The target is a bacterial HicB-like antitoxin domain-containing protein.

Target sequence: MKFKAVIRKGEDFGYVAEVPSLPGCVSQGDSIRKAIANIKEAIGLYIEDMKPEEIKKAADSKTELYEIAV

Starting antibody Fv, numbered sequentially along each chain: VH: QVQLQESGPGLVKPSETLSLTCTVSGGSISSSDYRWGWIRQPPGKGLEWIGSINHSGSTNYNPSLKSRVTISVDTSKNQFSLKMNSMTAADTAVYYCARRNTRARYYGGVRMSNGFPYWGQGTLVTVSS VL: QSALTQPPSVSGAPGQRVAISCTGSSANAESLNPPHWYQQLPRTAPKLLIYGEDERPSGVPDRFSGSQSGTSASLVITGLQPEDEADYFCQSFDLSLVATVFGTGTKVTVL

Folding the sequences together gives this model.
């Protein structure tokens, strides 16, 4: 199963990752590779308290990224 | 400073139920920051995770043991417990209780360990007639 | 039960380098969840040695290091010392089972 993650540069240094379908599921790392590795761990810890149907719904989330001109 | 100590019988007859308790001191089991686990090790063999529980009673079990395992928490006694039904000789092992974090907290620069940094001393449980 | 594969034993002389692999149980497995490593001295509880792939808890010497690539992780001990003779276990998390998984264990012998 797969989750969508958003990765961006951190304020001080490194990168921050978050999972939009899992509110509060965040991680960080000194590199994009480390941020990805750390978000995998954070997802595992987060889903331990979720019901199977909730996990599936969060993994099946239809999150899209749009560029909006202002 | 947190300490964990297993207690319970060292000898269990085949087909009976094992009941173990882990007493937590120097910390609180009602904290939402931690998850409490049971791990066992047959003599001369590797570690096998049994399951875990959080402060509110949410459990997670090893699928291969799930049908005969119950983990519970008693926040008023600062304890959590393991029951394992239908014990056999293959269940002879040292049983450990341990503490882990419930989730990573990275925002604000703090990273919490996600392994088990705190273990009890272990208690040997022998299954024999 | 799912287990992470480790070599049963490795050995080295004092001062040498040894490496212990930890590999996911499925050939089709994606990247391994960041592993943790434990040292277990005889008749003692496991001690957390490395967490989050490569982080050392306070008090763990820098001759212990961890790394990860794909479905495989590695613990390296440089400058091998007699007190490093112990069993070593990796630990990861299986997202599909929602379960903690330990490795099969590796005995390190100091010659």
């Amino acid at each position: 199963m797969k989750f969508k993650a958003v990765i961006r540069k951190g304020e001080d240094f490194g990168y921050v990752a978050e999972v939009p379908s899992l509110p509060g599921c965040v991680s960080q790392g000194d590199s994009i590779r480390k941020a990805i590795a750390n978000i995998k761990e954070a997802i595992g810890l987060y889903i331990e308290d979720m019901k199977p149907e909730e996990i599936k719904k969060a993994a099946d989330s239809k999150t899209e990224l749009y560029e909006i001109a202002v | 400073q947190v300490q964990l100590q297993e207690s319970g019988p060292g000898l269990v007859k085949p087909s009976e139920t094992l009941s173990l308790t882990c007493t937590v001191s120097g910390g609180s089991i009602s904290s939402s920051d931690y998850r409490w686990g049971w791990i066992r090790q047959p003599p001369g063999k590797g570690l096998e995770w049994i399951g875990s529980i959080n402060h509110s009673g949410s459990t997670n079990y090893n699928p291969s043991l799930k049908s005969r395992v119950t983990i519970s928490v008693d926040t008023s006694k600062n304890q959590f417990s393991l029951k394992m039904n239908s014990m056999t000789a293959a269940d002879t092992a040292v049983y450990y209780c341990a503490r882990r974090n419930t989730r990573a907290r990275y925002y604000g620069g703090v990273r919490m360990s996600n392994g088990f940094p705190y273990w009890g001393q272990g208690t040997l449980v022998t299954v024999s007639s | 039960q799912s287990a992470l594969t480790q070599p049963p034993s490795v050995s080295g002389a004092p001062g040498q380098r040894v490496a212990i692999s930890c590999t996911g149980s499925s050939a089709n497995a994606e990247s391994l969840n960041p592993p943790h490593w434990y040292q277990q001295l005889p008749r003692t509880a496991p001690k957390l040695l490395i967490y989050g792939e490569d982080e050392r808890p306070s008090g763990v010497p820098d001759r212990f290091s961890g790394s990860q690539s794909g479905t495989s992780a590695s613990l390296v001990i440089t400058g091998l010392q007699p007190e490093d003779e112990a069993d070593y276990f990796c630990q990861s998390f299986d997202l599909s089972l929602v379960a903690t998984v330990f490795g099969t264990g590796t005995k390190v012998t100091v010659l």

The structures and binding effects described here are computed predictions, not measurements.

The variant combining heavy N60I with light P34Y and L95F is predicted to bind less strongly than its parent, the starting design. Heavy Ile60 rests against target Glu48, and light Phe95 extends its reach from target Ile43 to Lys40 and Gly44. However, light Tyr34 keeps target Ala37 while giving up the proline's contact with Glu41, and light Asn33 loses its hydrogen bond to that glutamate's backbone. This loosening may outweigh the added packing.

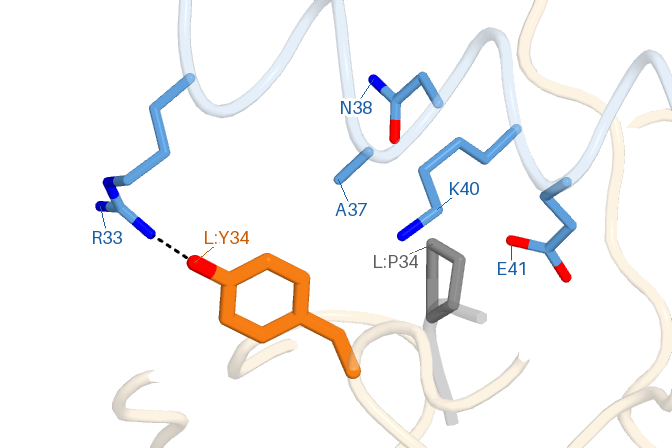
Light P34Y beside target Ala37, Lys40 and Glu41, with the old side chain gray, the new one orange and target residues blue. Here and below, any dashes link polar atoms that lie close in one sampled model; a bond that most other predictions lack is treated as absent in the text.

The modelled outcome of heavy R111V and N114S with light S31R is a loss of binding strength. Heavy Ser114 preserves the asparagine's contacts with target Glu41 and Leu45. Heavy Val111, though, gives up a salt bridge to target Glu41, and light Arg31 only grazes the like-charged target Lys40, with which serine formed a hydrogen bond. Either missing polar contact could be responsible.

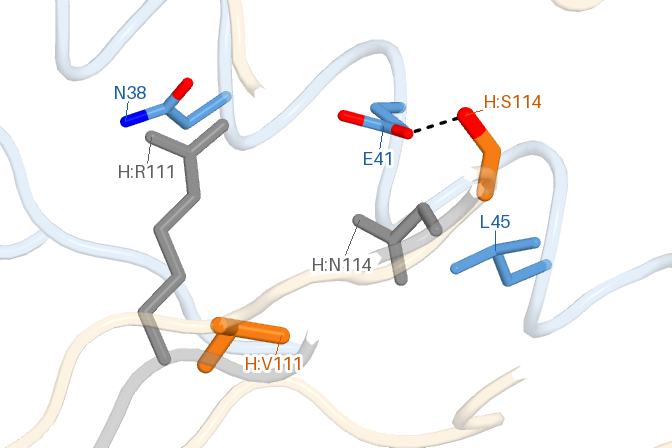
Heavy N114S and R111V with target Asn38, Glu41 and Leu45.

For heavy A104I and M112P, the predicted result relative to the parent is a gain. Heavy Met112 has no stable contact, whereas proline lies against target Ala42 and Leu45 and may stiffen CDR-H3. Heavy Ile104 loses alanine's faint contacts, while heavy Ser52 and Asn60 gain hydrogen bonds to target Glu48. The two swaps cannot be credited separately, and both carry forward.

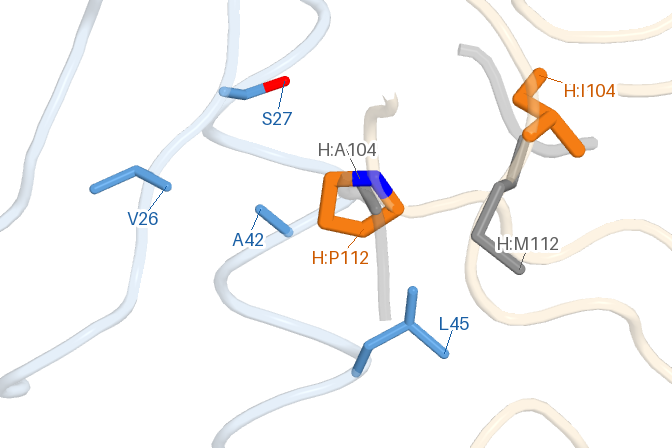
Heavy M112P and A104I near target Ser27, Ala42 and Leu45, with the old binder superimposed on the new pose.

Introduced into this parent, heavy T102V and light P35V improve the computed affinity. Heavy Val102 meets target Leu45 as threonine does, but a methyl in place of the hydroxyl may suit leucine better. Light residue 35 makes no lasting contact in either form, although neighboring Pro34 gains packing against target Lys40 and Glu41. Both swaps are kept, despite the loss of the salt bridge between heavy Arg111 and target Glu41.

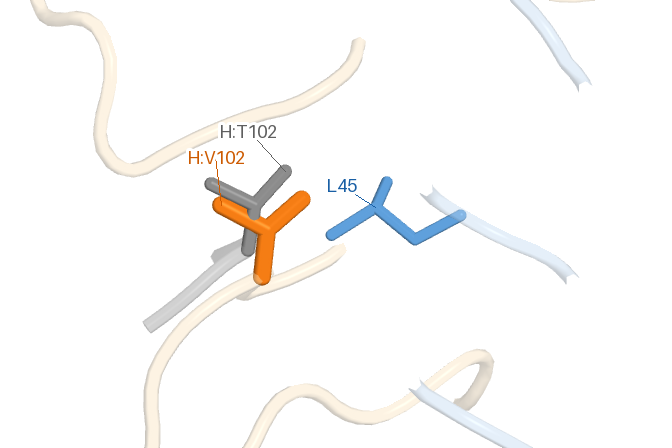
Heavy T102V beside target Leu45.

If heavy R100G and light P34Y were made, binding would be expected to suffer. Glycine removes the salt bridge from heavy Arg100 to target Glu48, and the bridge from heavy Arg35 to target Asp49 also disappears. Light Tyr34 now forms hydrogen bonds with target Asn38 and Glu41, but these apparently cannot make up for poorer charge pairing.

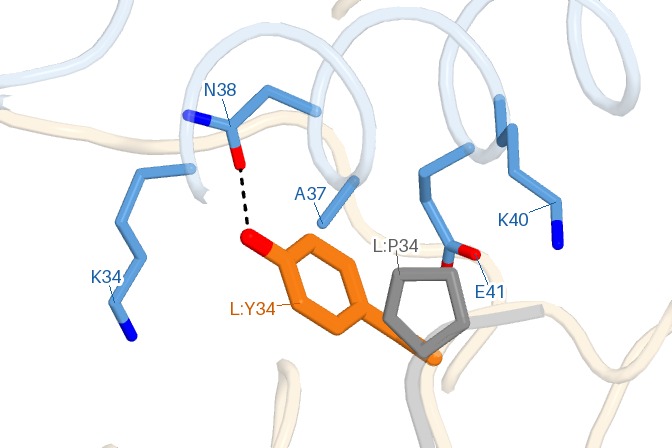
Light P34Y among target Ala37, Asn38, Lys40 and Glu41.

In the predictions, the variant with heavy R35H and light F93V binds far less strongly than the parent. Heavy Arg35 forms salt bridges with both target Glu48 and Asp49, while the shorter, largely neutral histidine offers only a hydrogen bond to Glu48. Light Val93 loses the phenylalanine's packing on target Gly44, Ile47 and Glu48. Charge and shape complementarity thus seem to fail together.

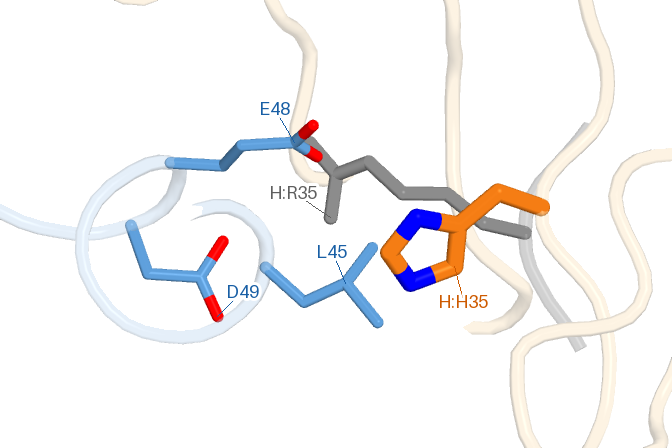
Heavy R35H with target Leu45, Glu48 and Asp49.

The computed effect of light D54R and S96T on target engagement is a loss. Light Asp54 pairs with target Arg33 and Lys34, and arginine replaces those salt bridges with a positive charge close to Arg33. Light residue 96 merely brushes target Met1 before and after, so the charge reversal is the likelier cause.

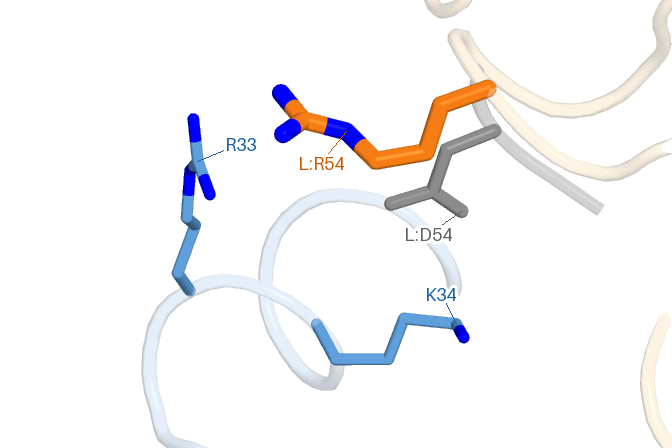
Light D54R beside target Arg33 and Lys34.

With the parent as the point of comparison, heavy Y106G and light F93W bring a large predicted loss. Heavy Gly106 abandons the tyrosine's contact with target Gln28. Light Trp93 still covers target Gly44 and Glu48 but trades Ile47 for Leu45, and light Leu95 parts from target Ile43. The larger ring may fit poorly, and glycine may also loosen CDR-H3.

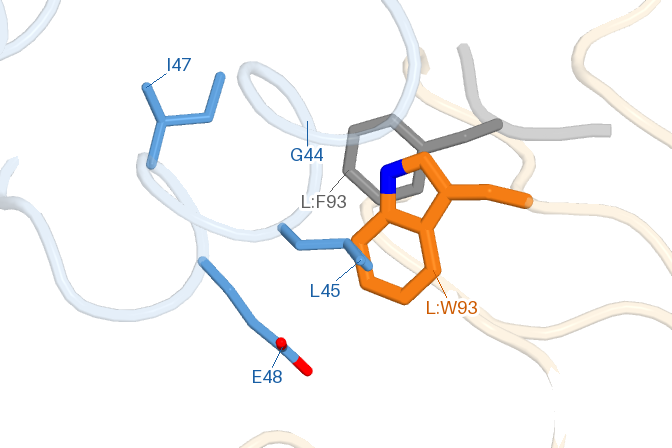
Light F93W with target Gly44, Leu45, Ile47 and Glu48.

The reversions heavy V102T, heavy P112M and light V35P make no appreciable difference to modelled complex formation, and the parent stays. Heavy Thr102 only skims target Leu45, but heavy Met112 reaches it, keeping target Ala42 and dropping the proline's contact with Glu41. Light residue 35 still lacks a stable contact. The contacts do not fully explain why undoing swaps from two earlier gains costs so little.

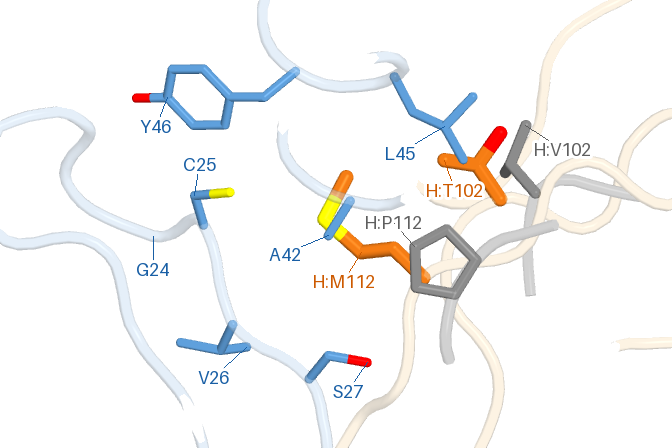
Heavy P112M and V102T near target Ser27, Ala42, Leu45 and Tyr46.

Introduced together, heavy P112T and light S31K leave the predicted affinity about the same and are not retained. Heavy Thr112 keeps the proline's packing on target Glu41 and Ala42 and adds Leu45, while light Lys31 loses the serine's hydrogen bond to target Lys40. These effects may cancel, or both may be small.

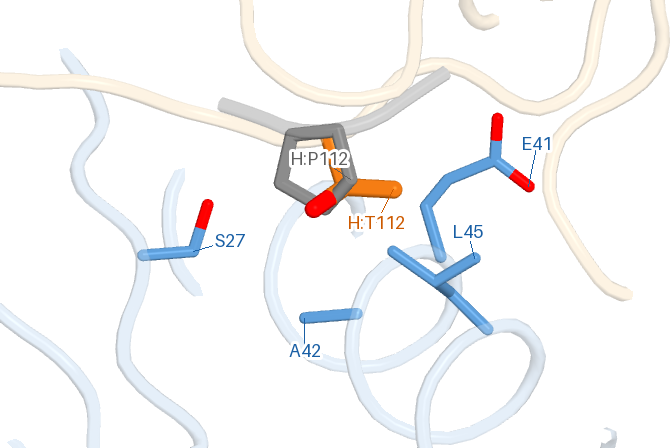
Heavy P112T with target Ser27, Glu41, Ala42 and Leu45.

With light N33Y and F93Y, binding would be expected to weaken greatly. Light Tyr33 lies against target Lys40 and Glu41 but lacks the asparagine's hydrogen bond to the Lys40 backbone. Light Tyr93 gains a hydrogen bond to the backbone of target Gly44 yet loses packing on Ile47 and Glu48. Even an added hydroxyl may unseat this ring, although neither swap is tested alone.

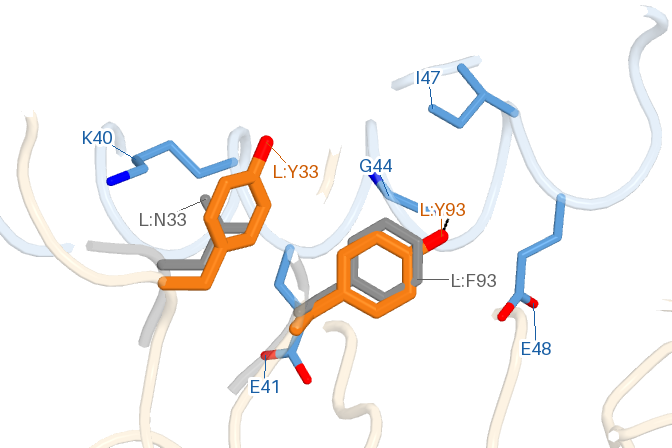
Light F93Y and N33Y with target Lys40, Glu41, Gly44, Ile47 and Glu48.

The variant carrying heavy R35Y, heavy N60R and light F93W is predicted to bind far more weakly than the parent. All three original residues engage target Glu48, through a salt bridge, a hydrogen bond and ring packing, respectively. The variant cannot be placed reliably on the target, so disruption around Glu48 can be inferred only from the old contacts.

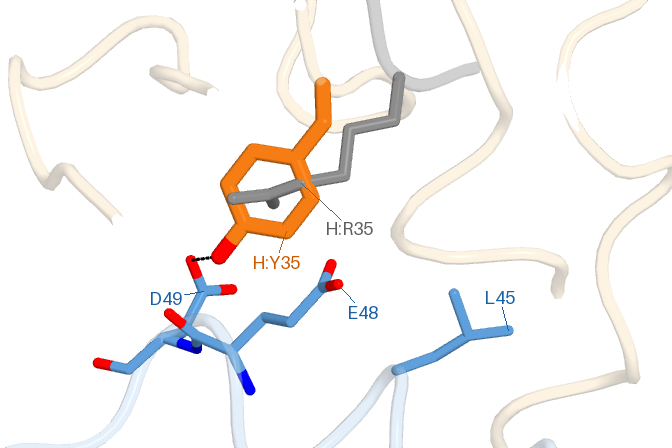
Heavy R35Y with target Leu45, Glu48 and Asp49.

The modelled outcome of heavy N101D, Y107S and S113N is an improvement in binding. Heavy residues 101 and 107 have no persistent contact before or after, and heavy Asn113 only grazes target Glu41, as serine does, and Leu45. Elsewhere, heavy Arg35 gains packing and a backbone hydrogen bond at target Leu45, and heavy Pro112 reaches target Ser27. The benefit may be indirect, through the shape of CDR-H3. All three swaps enter the parent.

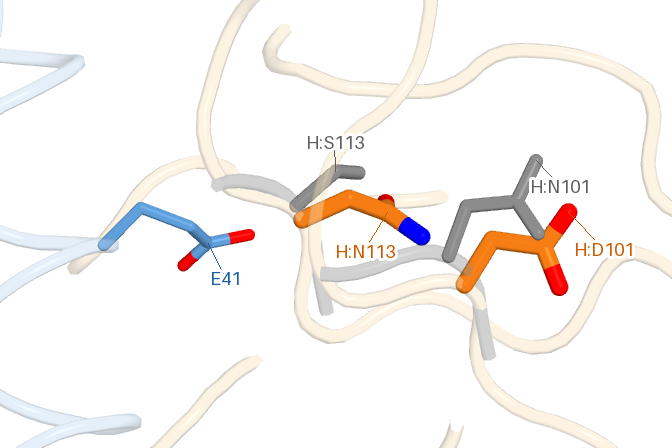
Heavy S113N and N101D with target Glu41.

Relative to this parent, the computed result for heavy G115A and light N33L is essentially no change, and neither is adopted. Heavy residue 115 stays at the margin of target Glu41. Light Leu33 still leans on target Lys40 without the asparagine's hydrogen bond to its backbone, which suggests that this bond is dispensable here.

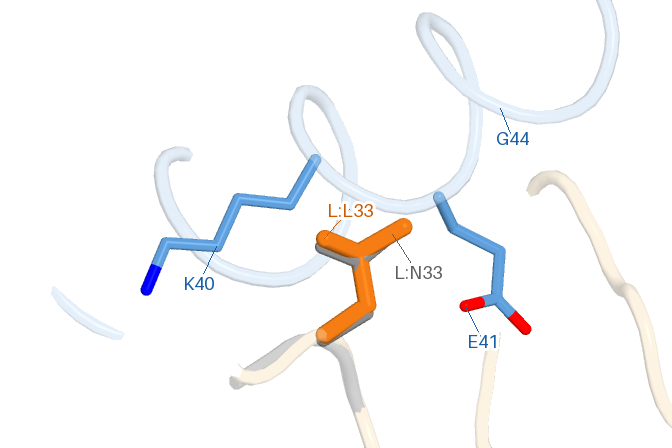
Light N33L beside target Lys40, Glu41 and Gly44.

Pairing heavy N113Y with light N33L impairs predicted complex formation. Light Leu33 behaves as before, and heavy Tyr113, like asparagine, scarcely reaches target Glu41 and Leu45. Because the preceding variant tolerates the leucine, the bulky tyrosine is the more probable cause, though its contacts do not show why.

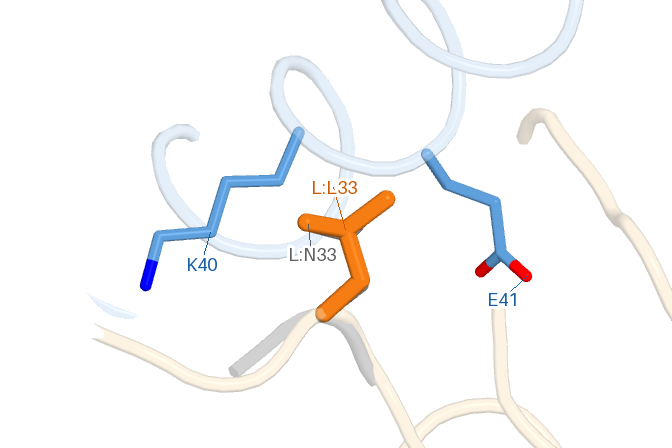
Light N33L beside target Lys40 and Glu41.

The best design overall carries heavy N101D, T102V, A104I, Y107S, M112P and S113N together with light P35V. It is predicted to bind far better than the starting design, with a confidently modelled interface.

Final sequence: VH: QVQLQESGPGLVKPSETLSLTCTVSGGSISSSDYRWGWIRQPPGKGLEWIGSINHSGSTNYNPSLKSRVTISVDTSKNQFSLKMNSMTAADTAVYYCARRDVRIRYSGGVRPNNGFPYWGQGTLVTVSS VL: QSALTQPPSVSGAPGQRVAISCTGSSANAESLNPVHWYQQLPRTAPKLLIYGEDERPSGVPDRFSGSQSGTSASLVITGLQPEDEADYFCQSFDLSLVATVFGTGTKVTVL

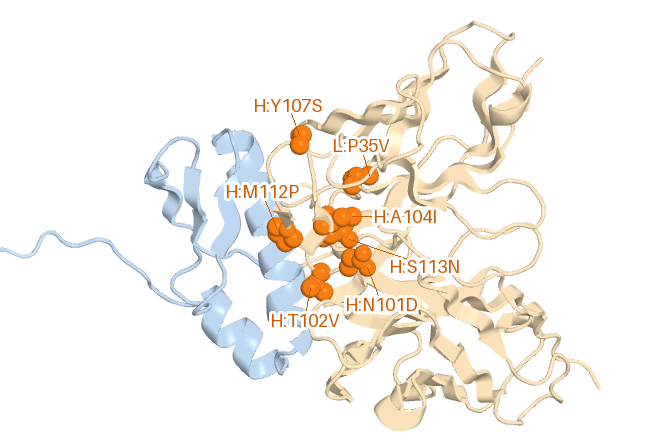
The final complex, with the target pale blue, the binder pale orange and side chains that differ from the start shown as orange spheres.

The predictions favor a binder that matches the charges along the target helix from Arg33 to Asp49. At the acidic end, target Glu48 and Asp49 are served by arginines at heavy 35 and 100, supported by hydrogen bonds from heavy Ser52, Ser58 and Asn60. At the basic end, target Arg33 and Lys34 call for acidic side chains at light 53 to 55. Between them, light Phe93 covers target Gly44 and Ile47, flanked by nonpolar light Leu95 and Val98. Heavy Asn114 forms hydrogen bonds with target Glu41, and compact light Pro34 lies against target Ala37.

Every predicted gain includes CDR-H3 swaps and leaves these residues in place. Heavy 102 and 112, near target Leu45 and Ala42, appear to accept more than one moderately sized side chain. Although the evidence comes from combined swaps, the predictions argue against removing heavy Arg35 or Arg100, placing a positive charge at light 54, or introducing tyrosine at light 34 or heavy 113. They weigh most heavily against replacing light Phe93, since every variant with valine, tyrosine or tryptophan there is computed to bind far worse.